A phenylalanine offers its ring from a β-strand in the S1 motif domain of Vibrio vulnificus exoribonuclease 2, the target of this study. The site around it mixes nonpolar side chains with charged and polar ones, and a helical minibinder of 67 residues lies across it. All structures and binding effects here are computed rather than measured, and they may be mistaken.

Target sequence: QTLFTGEIFDINRAGMRIRLLENGAAAFIPGSLIIDNKERIECNGDLGTVSIDKEVVYKLGDVLEVVLADVNQENRSLVAKPT

Starting binder: GLEDLEEVLKKAEEEIKEYVDAMRDDERAEAEIFHVVSYMAKQRIPEKEREEAEEFIRKKVKKYLSQ

Folding the sequences together gives this model.
Amino acid sequence: QTLFTGEIFDINRAGMRIRLLENGAAAFIPGSLIIDNKERIECNGDLGTVSIDKEVVYKLGDVLEVVLADVNQENRSLVAKPT
Amino acid sequence: GLEDLEEVLKKAEEEIKEYVDAMRDDERAEAEIFHVVSYMAKQRIPEKEREEAEEFIRKKVKKYLSQ
Repeated sequence: QTLFTGEIFDINRAGMRIRLLENGAAAFIPGSLIIDNKERIECNGDLGTVSIDKEVVYKLGDVLEVVLADVNQENRSLVAKPT
Repeated sequence: GLEDLEEVLKKAEEEIKEYVDAMRDDERAEAEIFHVVSYMAKQRIPEKEREEAEEFIRKKVKKYLSQ
């Protein structure tokens, strides 16, 4: 899979939006693709943070390595996940 | 077994509703919500049942998007 570099520009209860530095496209990283355990993860849009076990692991402006998990060309939407 | 699939589908529907609600609160385009939520729900389904569950997932995502 091709590796991309994503910069987090938005966080909500469902996950985080990133901008891919390589091509400028936006992608969404659902919280369950960060860690598949709803009780351990909190995506907090008010704080702009994602926490695992109450420890902040991502925040607005952070950069992370991702791969594309799914692409819908018709809707121009991308799902990504951290590596 | 069949009980396992029914429980997985029930949990998938609950997750579909939760994700749809969360993404709509953030004013995302419905097409993006449909794509992301459908993909996520499909990943909850064991690989051998995914084709079978695909229509269930599409119907539930459309249901909650229309509410």

Each candidate makes one or two swaps in the binder and is compared with the baseline, the best design up to that point.

### Candidate 1: H35F

H35, on the binder's second helix, hydrogen-bonds to target D70 and S77 and rests against V71 and N72. The predicted effect of H35F is a reduction in binding. No reliable bound arrangement emerges. Phenylalanine keeps a flat ring but lacks the hydrogen-bonding nitrogens, which may account for the loss.

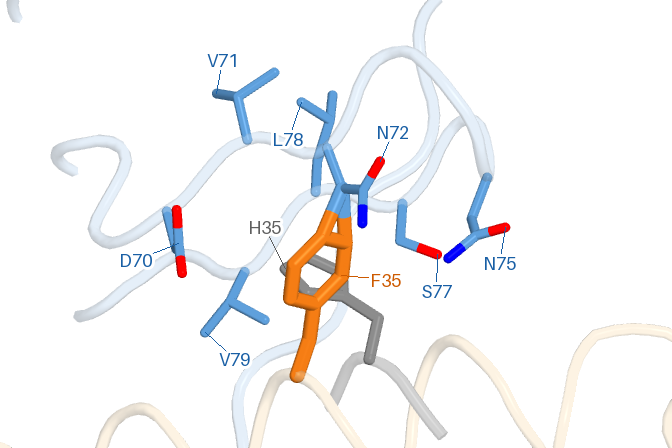
H35F near target D70, N72 and S77, with the old side chain gray, the new one orange and target residues blue. These views use one predicted model apiece and draw its polar contacts as dashes; the description keeps to bonds found in a majority of the models.

### Candidate 2: Y19E

Y19, on the binder's first helix, touches target A14 and P30 and hydrogen-bonds to the backbone of S32. After Y19E the modelled interface is about as stable as before, and the baseline stands. The glutamate finds no lasting partner, and binder R44 loses its salt bridge to target D36. The contacts do not explain why these losses cost so little.

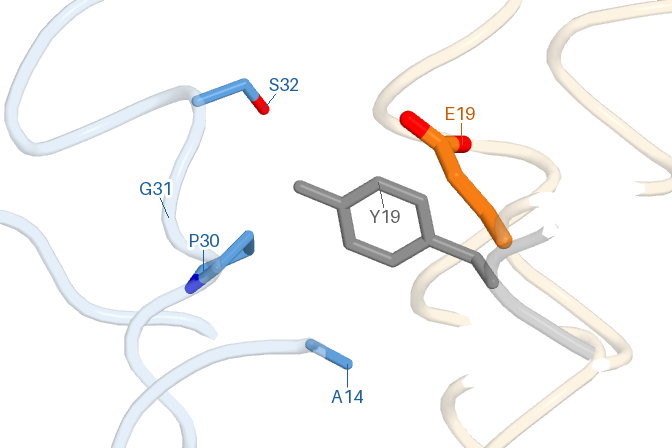
Y19E beside target A14, P30 and S32.

### Candidate 3: E15A

Binder E15, on the first helix, only grazes target S32. Predicted affinity after E15A is reduced. The candidate cannot be placed on the target with confidence, and so faint an original contact offers no clear explanation.

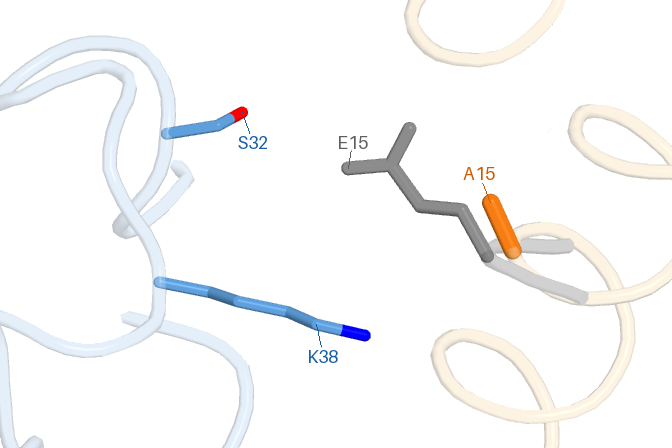
E15A with target S32 and K38.

### Candidate 4: H35R

Arginine replaces the binder histidine that links target D70 and S77. The computed effect on binding is a reduction, and the bound position is uncertain. Although arginine could in principle pair with the aspartate, its length and flexibility probably suit this spot less well than a compact ring.

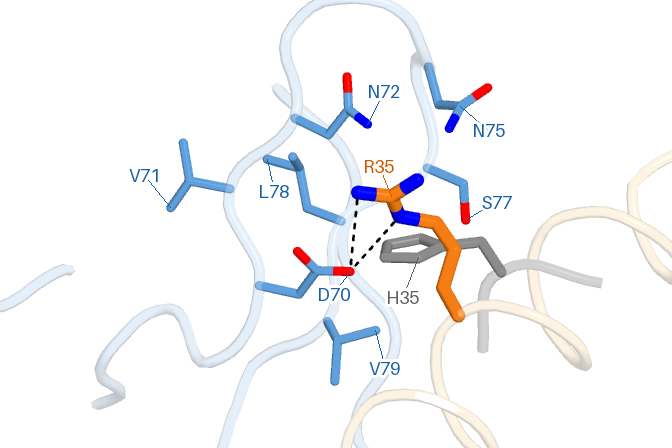
H35R among target D70, N72, S77 and V79.

### Candidate 5: E15L/E18S

Two glutamates on the binder's first helix change: E15, which brushes target S32, and E18, which forms a salt bridge with target K38. The interface is predicted to be far less stable, with no dependable geometry. Losing the attraction to that lysine is a plausible cause, though the two swaps cannot be separated.

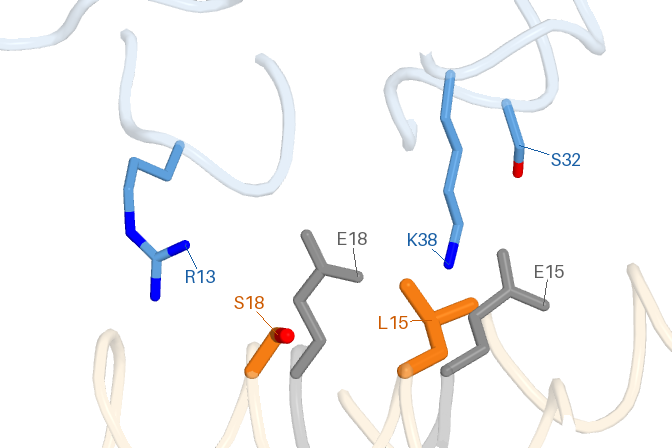
E15L/E18S laid onto the earlier design's pose, near target R13, S32 and K38.

### Candidate 6: L2E/D21E

Binder L2, in the opening loop, has no regular contact with the target, while D21 on the first helix just reaches target R13. Predicted affinity after L2E/D21E is greatly improved, and this candidate becomes the baseline.

E21 forms a salt bridge with target R13, presumably because its extra methylene extends the carboxylate's reach, while E2 remains unengaged. Binder D26 gains a salt bridge to target R17, and binder R28 a hydrogen bond to the backbone of target N75. Binder Y19 trades target P30 and S32 for F28, and binder A22 loses contact with R13. D21E is the likelier contributor, but neither swap is tested alone.

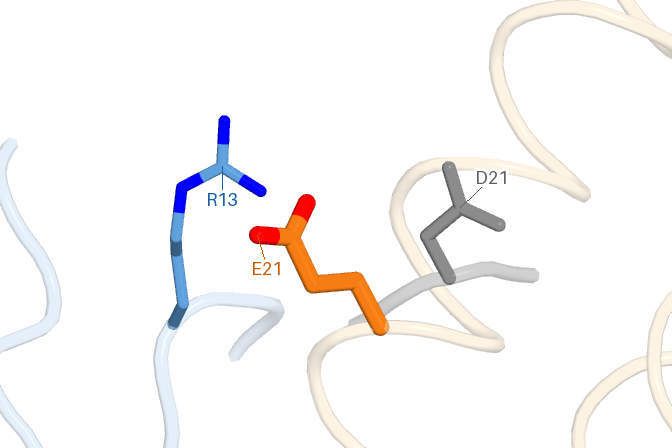
D21E facing target R13.

### Candidate 7: M40F

Binder M40, on the second helix, leans on target L33. The predicted effect of M40F on binding is an improvement, and the swap joins the baseline. The ring covers both P30 and L33 of the target, while binder M23 gains a contact with target F28 and binder V36 loses one. A broad, rigid side chain probably buries this nonpolar patch better than flexible methionine does.

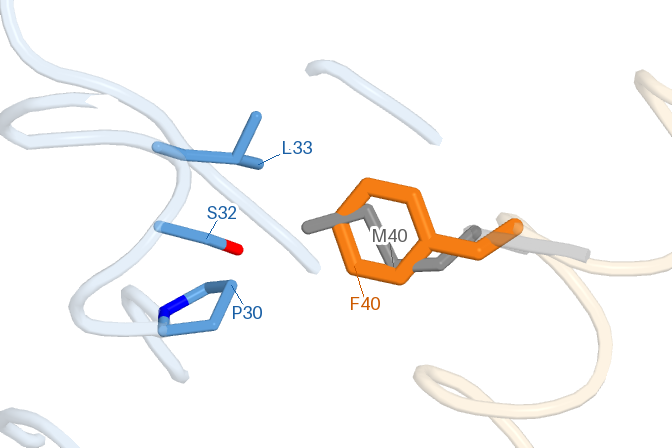
M40F beside target P30, S32 and L33.

### Candidate 8: E18R/E32V

Binder E18 pairs with target K38, and binder E32, on the second helix, with target R17. After E18R/E32V the computed interface is far less stable, and no convincing complex forms. Both acidic partners are gone and one is replaced by a positive charge, so poorer charge complementarity is the likely reason. Each swap's share is unknown.

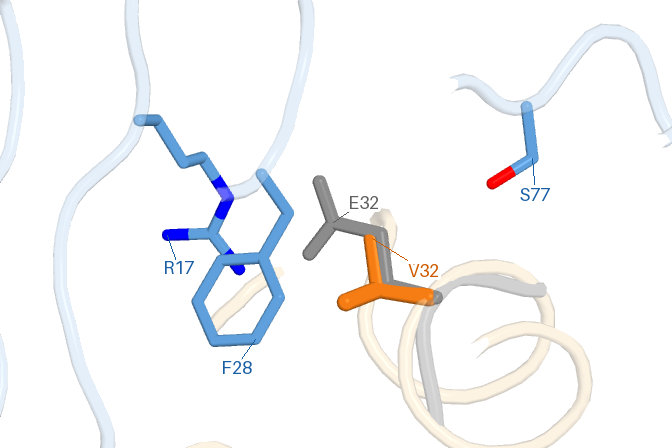
E32V laid onto the earlier design's pose, with target R17, F28 and S77.

### Candidate 9: E18H/V36L

Binder E18 bridges to target K38, and V36 on the second helix touches target P30. Expected affinity after E18H/V36L is essentially unchanged, so neither swap is kept. H18 settles against target A14, and L36 spans target F28, P30 and V79. Wider nonpolar contact may offset the missing salt bridge, although other contacts also rearrange.

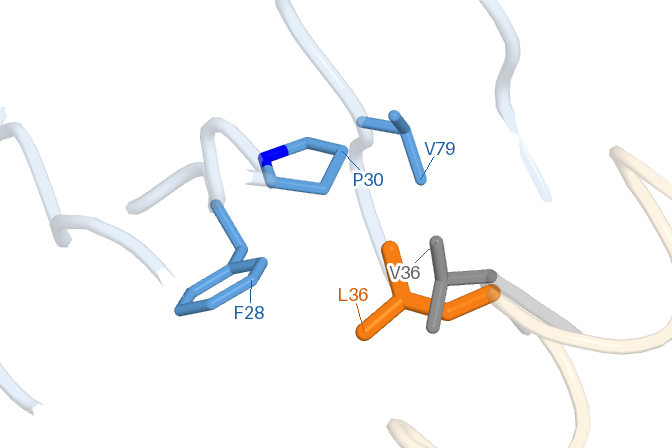
V36L with target F28, P30 and V79.

### Candidate 10: E3K

E3 lies in the binder's opening loop and makes no sustained contact with the target. The predicted effect of E3K is neutral, and the baseline stays. The lysine is equally unengaged, which probably explains why reversing the charge matters so little.

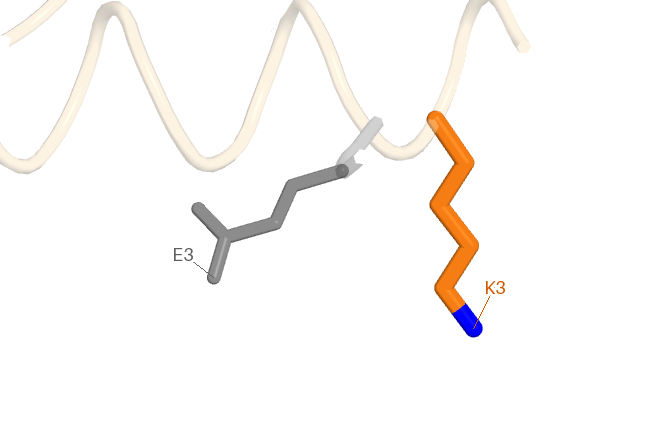
E3K, with the old binder laid onto the new pose and no target residue near enough to draw.

### Candidate 11: H35N/V36L

In the baseline, binder H35 nestles among target D70, V71, N72, S77, L78 and V79, hydrogen-bonding to D70 and to both the side chain and backbone of S77. Binder V36 touches target P30. After H35N/V36L the modelled interface is far less stable.

N35 holds on to target S77 alone, while L36 again spans target F28, P30 and V79. Because V36L is tolerated alongside E18H, suspicion falls mainly on the loss of the histidine.

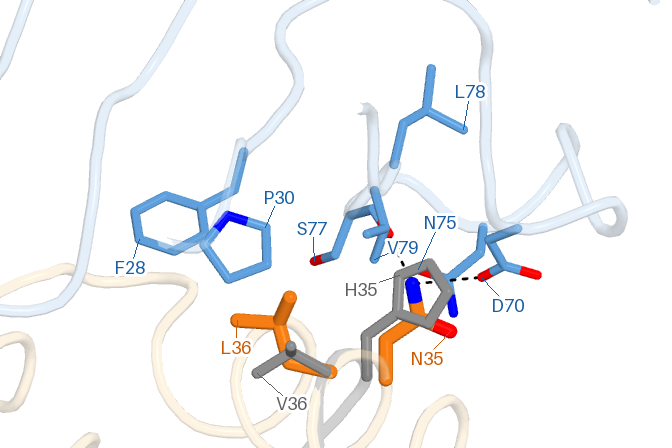
H35N/V36L near target F28, P30, D70, S77 and V79.

### Candidate 12: D4E/H35L

Binder D4, in the opening loop, has no settled partner on the target, whereas H35 bonds to target D70 and S77. Computed affinity after D4E/H35L is greatly reduced. E4 stays free, L35 touches only target S77 and V79, and binder F40 slips off target P30. Leucine's side chain cannot form hydrogen bonds, which makes H35L the more probable cause.

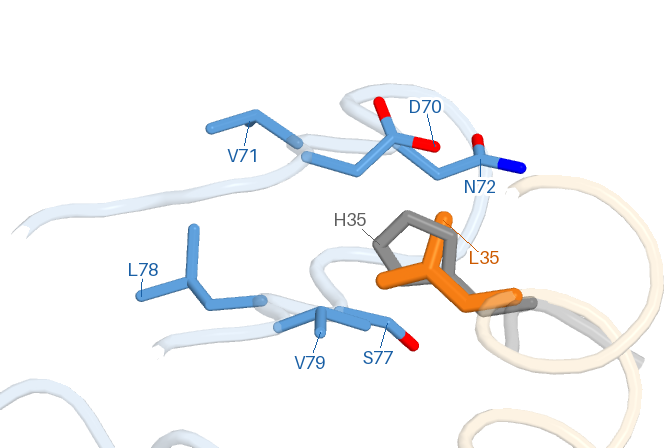
H35L among target D70, N72, S77 and V79.

### Candidate 13: H35N/V36A

Two neighbouring binder side chains shrink: H35, bonded to target D70 and S77, and V36, resting on target P30. The predicted effect is a large reduction in binding.

N35 hydrogen-bonds to target N72, N75 and S77, A36 touches target F28, and binder K42 gains a salt bridge to target D70. However, the histidine's broad packing is gone, and binder F40 leaves target P30 and L33. The new polar contacts apparently cannot make up for a looser fit.

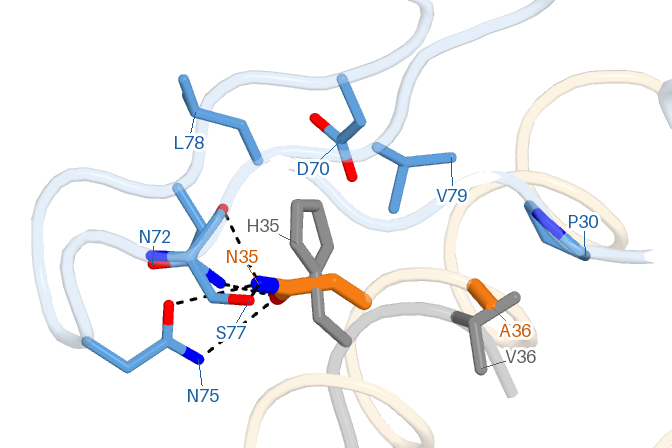
H35N/V36A with target P30, D70, N72, N75 and S77.

### Candidate 14: E21F/D26E

Binder E21 pairs with target R13. D26, in the loop between the binder's first two helices, pairs with target R17 while lying near the like charge of target D10. After E21F/D26E the interface is predicted to be far less stable, and its geometry is unresolved. Phenylalanine cannot keep a salt bridge, and a longer acid may fit the loop position poorly, so either swap could be responsible.

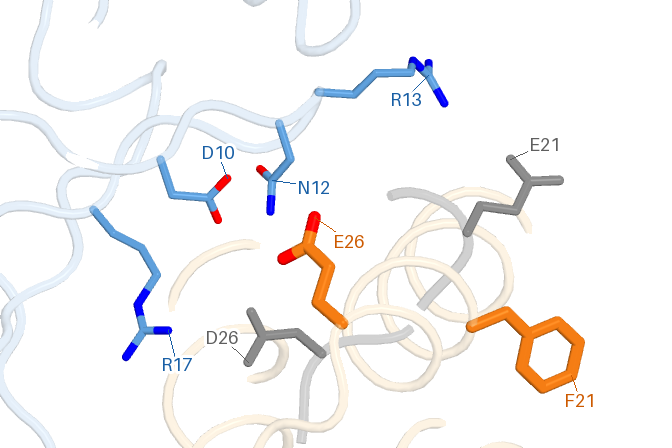
E21F/D26E near target D10, N12, R13 and R17.

### Candidate 15: A31E/H35P

On the binder's second helix, A31 touches target N75 and H35 bonds to target D70 and S77. Predicted affinity after A31E/H35P is sharply reduced. E31 makes a backbone hydrogen bond to target S77, the only residue that P35 touches. Proline lacks the histidine's polar groups and tends to distort helices, both plausible penalties, though A31E may also contribute.

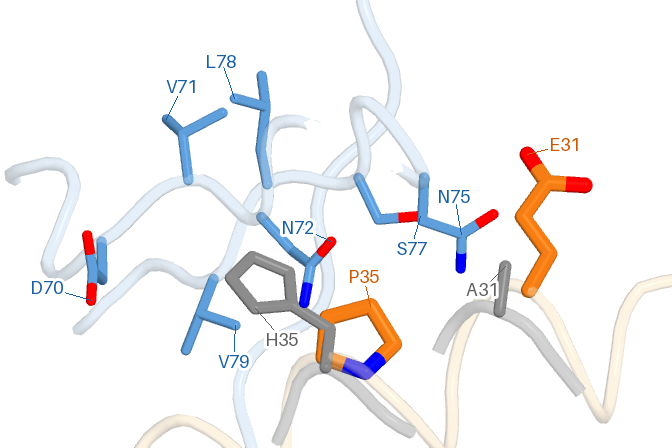
A31E/H35P beside target D70, N72, N75 and S77.

### Candidate 16: A22D/Y39M

Binder A22, on the first helix, sits against target R13 and A14, and Y39, on the second, against target A69 and D70. The computed effect of A22D/Y39M is a reduction in binding.

The binder shifts on the target. D22 forms a salt bridge with target R13, M39 moves to target L33, and binder Y19 and M23 both lose target F28. A larger residue in the alanine's place, the loss of the tyrosine ring, or both may displace the helices at a cost that the new charge pairing does not repay.

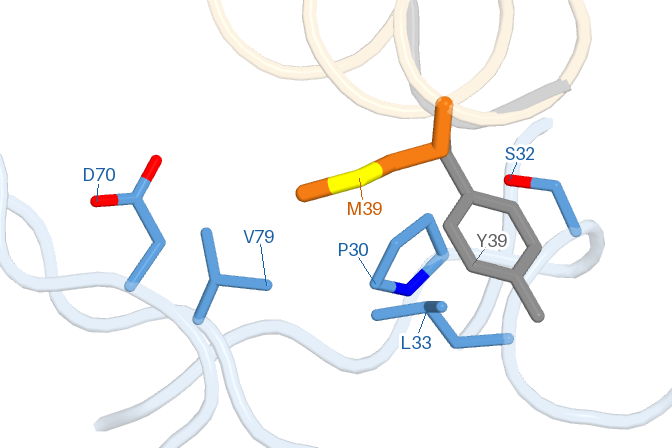
Y39M, with the old binder laid onto the new pose, near target P30, L33, D70 and V79.

### What the site asks of a binder

The best design overall is candidate 7, which carries L2E/D21E/M40F. It is predicted to bind far better than the starting binder, and its interface is modelled with confidence.

Final binder: GEEDLEEVLKKAEEEIKEYVEAMRDDERAEAEIFHVVSYFAKQRIPEKEREEAEEFIRKKVKKYLSQ

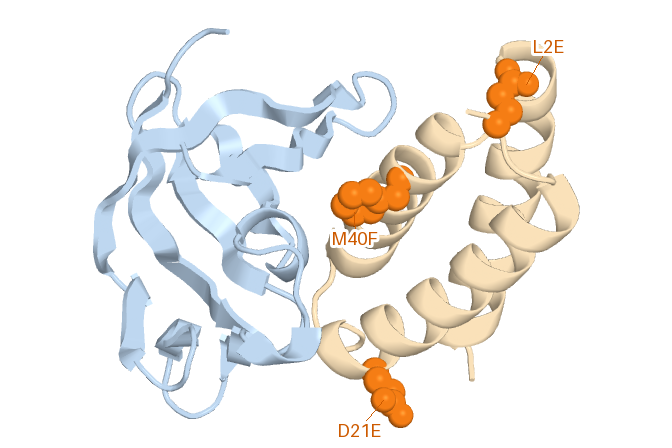
The whole final complex, with the target pale blue, the binder pale orange and the side chains that differ from the start as orange spheres.

The predictions favor histidine at binder position 35, where one compact ring both packs against the target's strands and hydrogen-bonds to its D70 and S77. Phenylalanine and arginine each fare worse alone, and every pair of swaps that puts asparagine, leucine or proline there fares far worse.

They also favor nonpolar cover for target A14, F28, P30 and L33, supplied by binder Y19, M23, V36 and F40. Phenylalanine outperforms methionine at position 40, whereas position 19 tolerates glutamate in the starting design and position 36 appears to accept leucine. The binder's small A22 and aromatic Y39 are best retained, though they are tested only together.

Opposite the target's basic residues, the predictions favor acids: binder E21 for target R13, binder D26 and E32 for target R17, and, less strictly, binder E18 for target K38. This evidence comes from paired swaps, so it supports the pattern more firmly than any one bridge. Binder E15 is also worth keeping despite its faint contact, while reversing the charge at position 3 gains nothing. The changes to avoid are replacing the histidine, removing several acids at once, and adding polar contacts at the expense of close packing.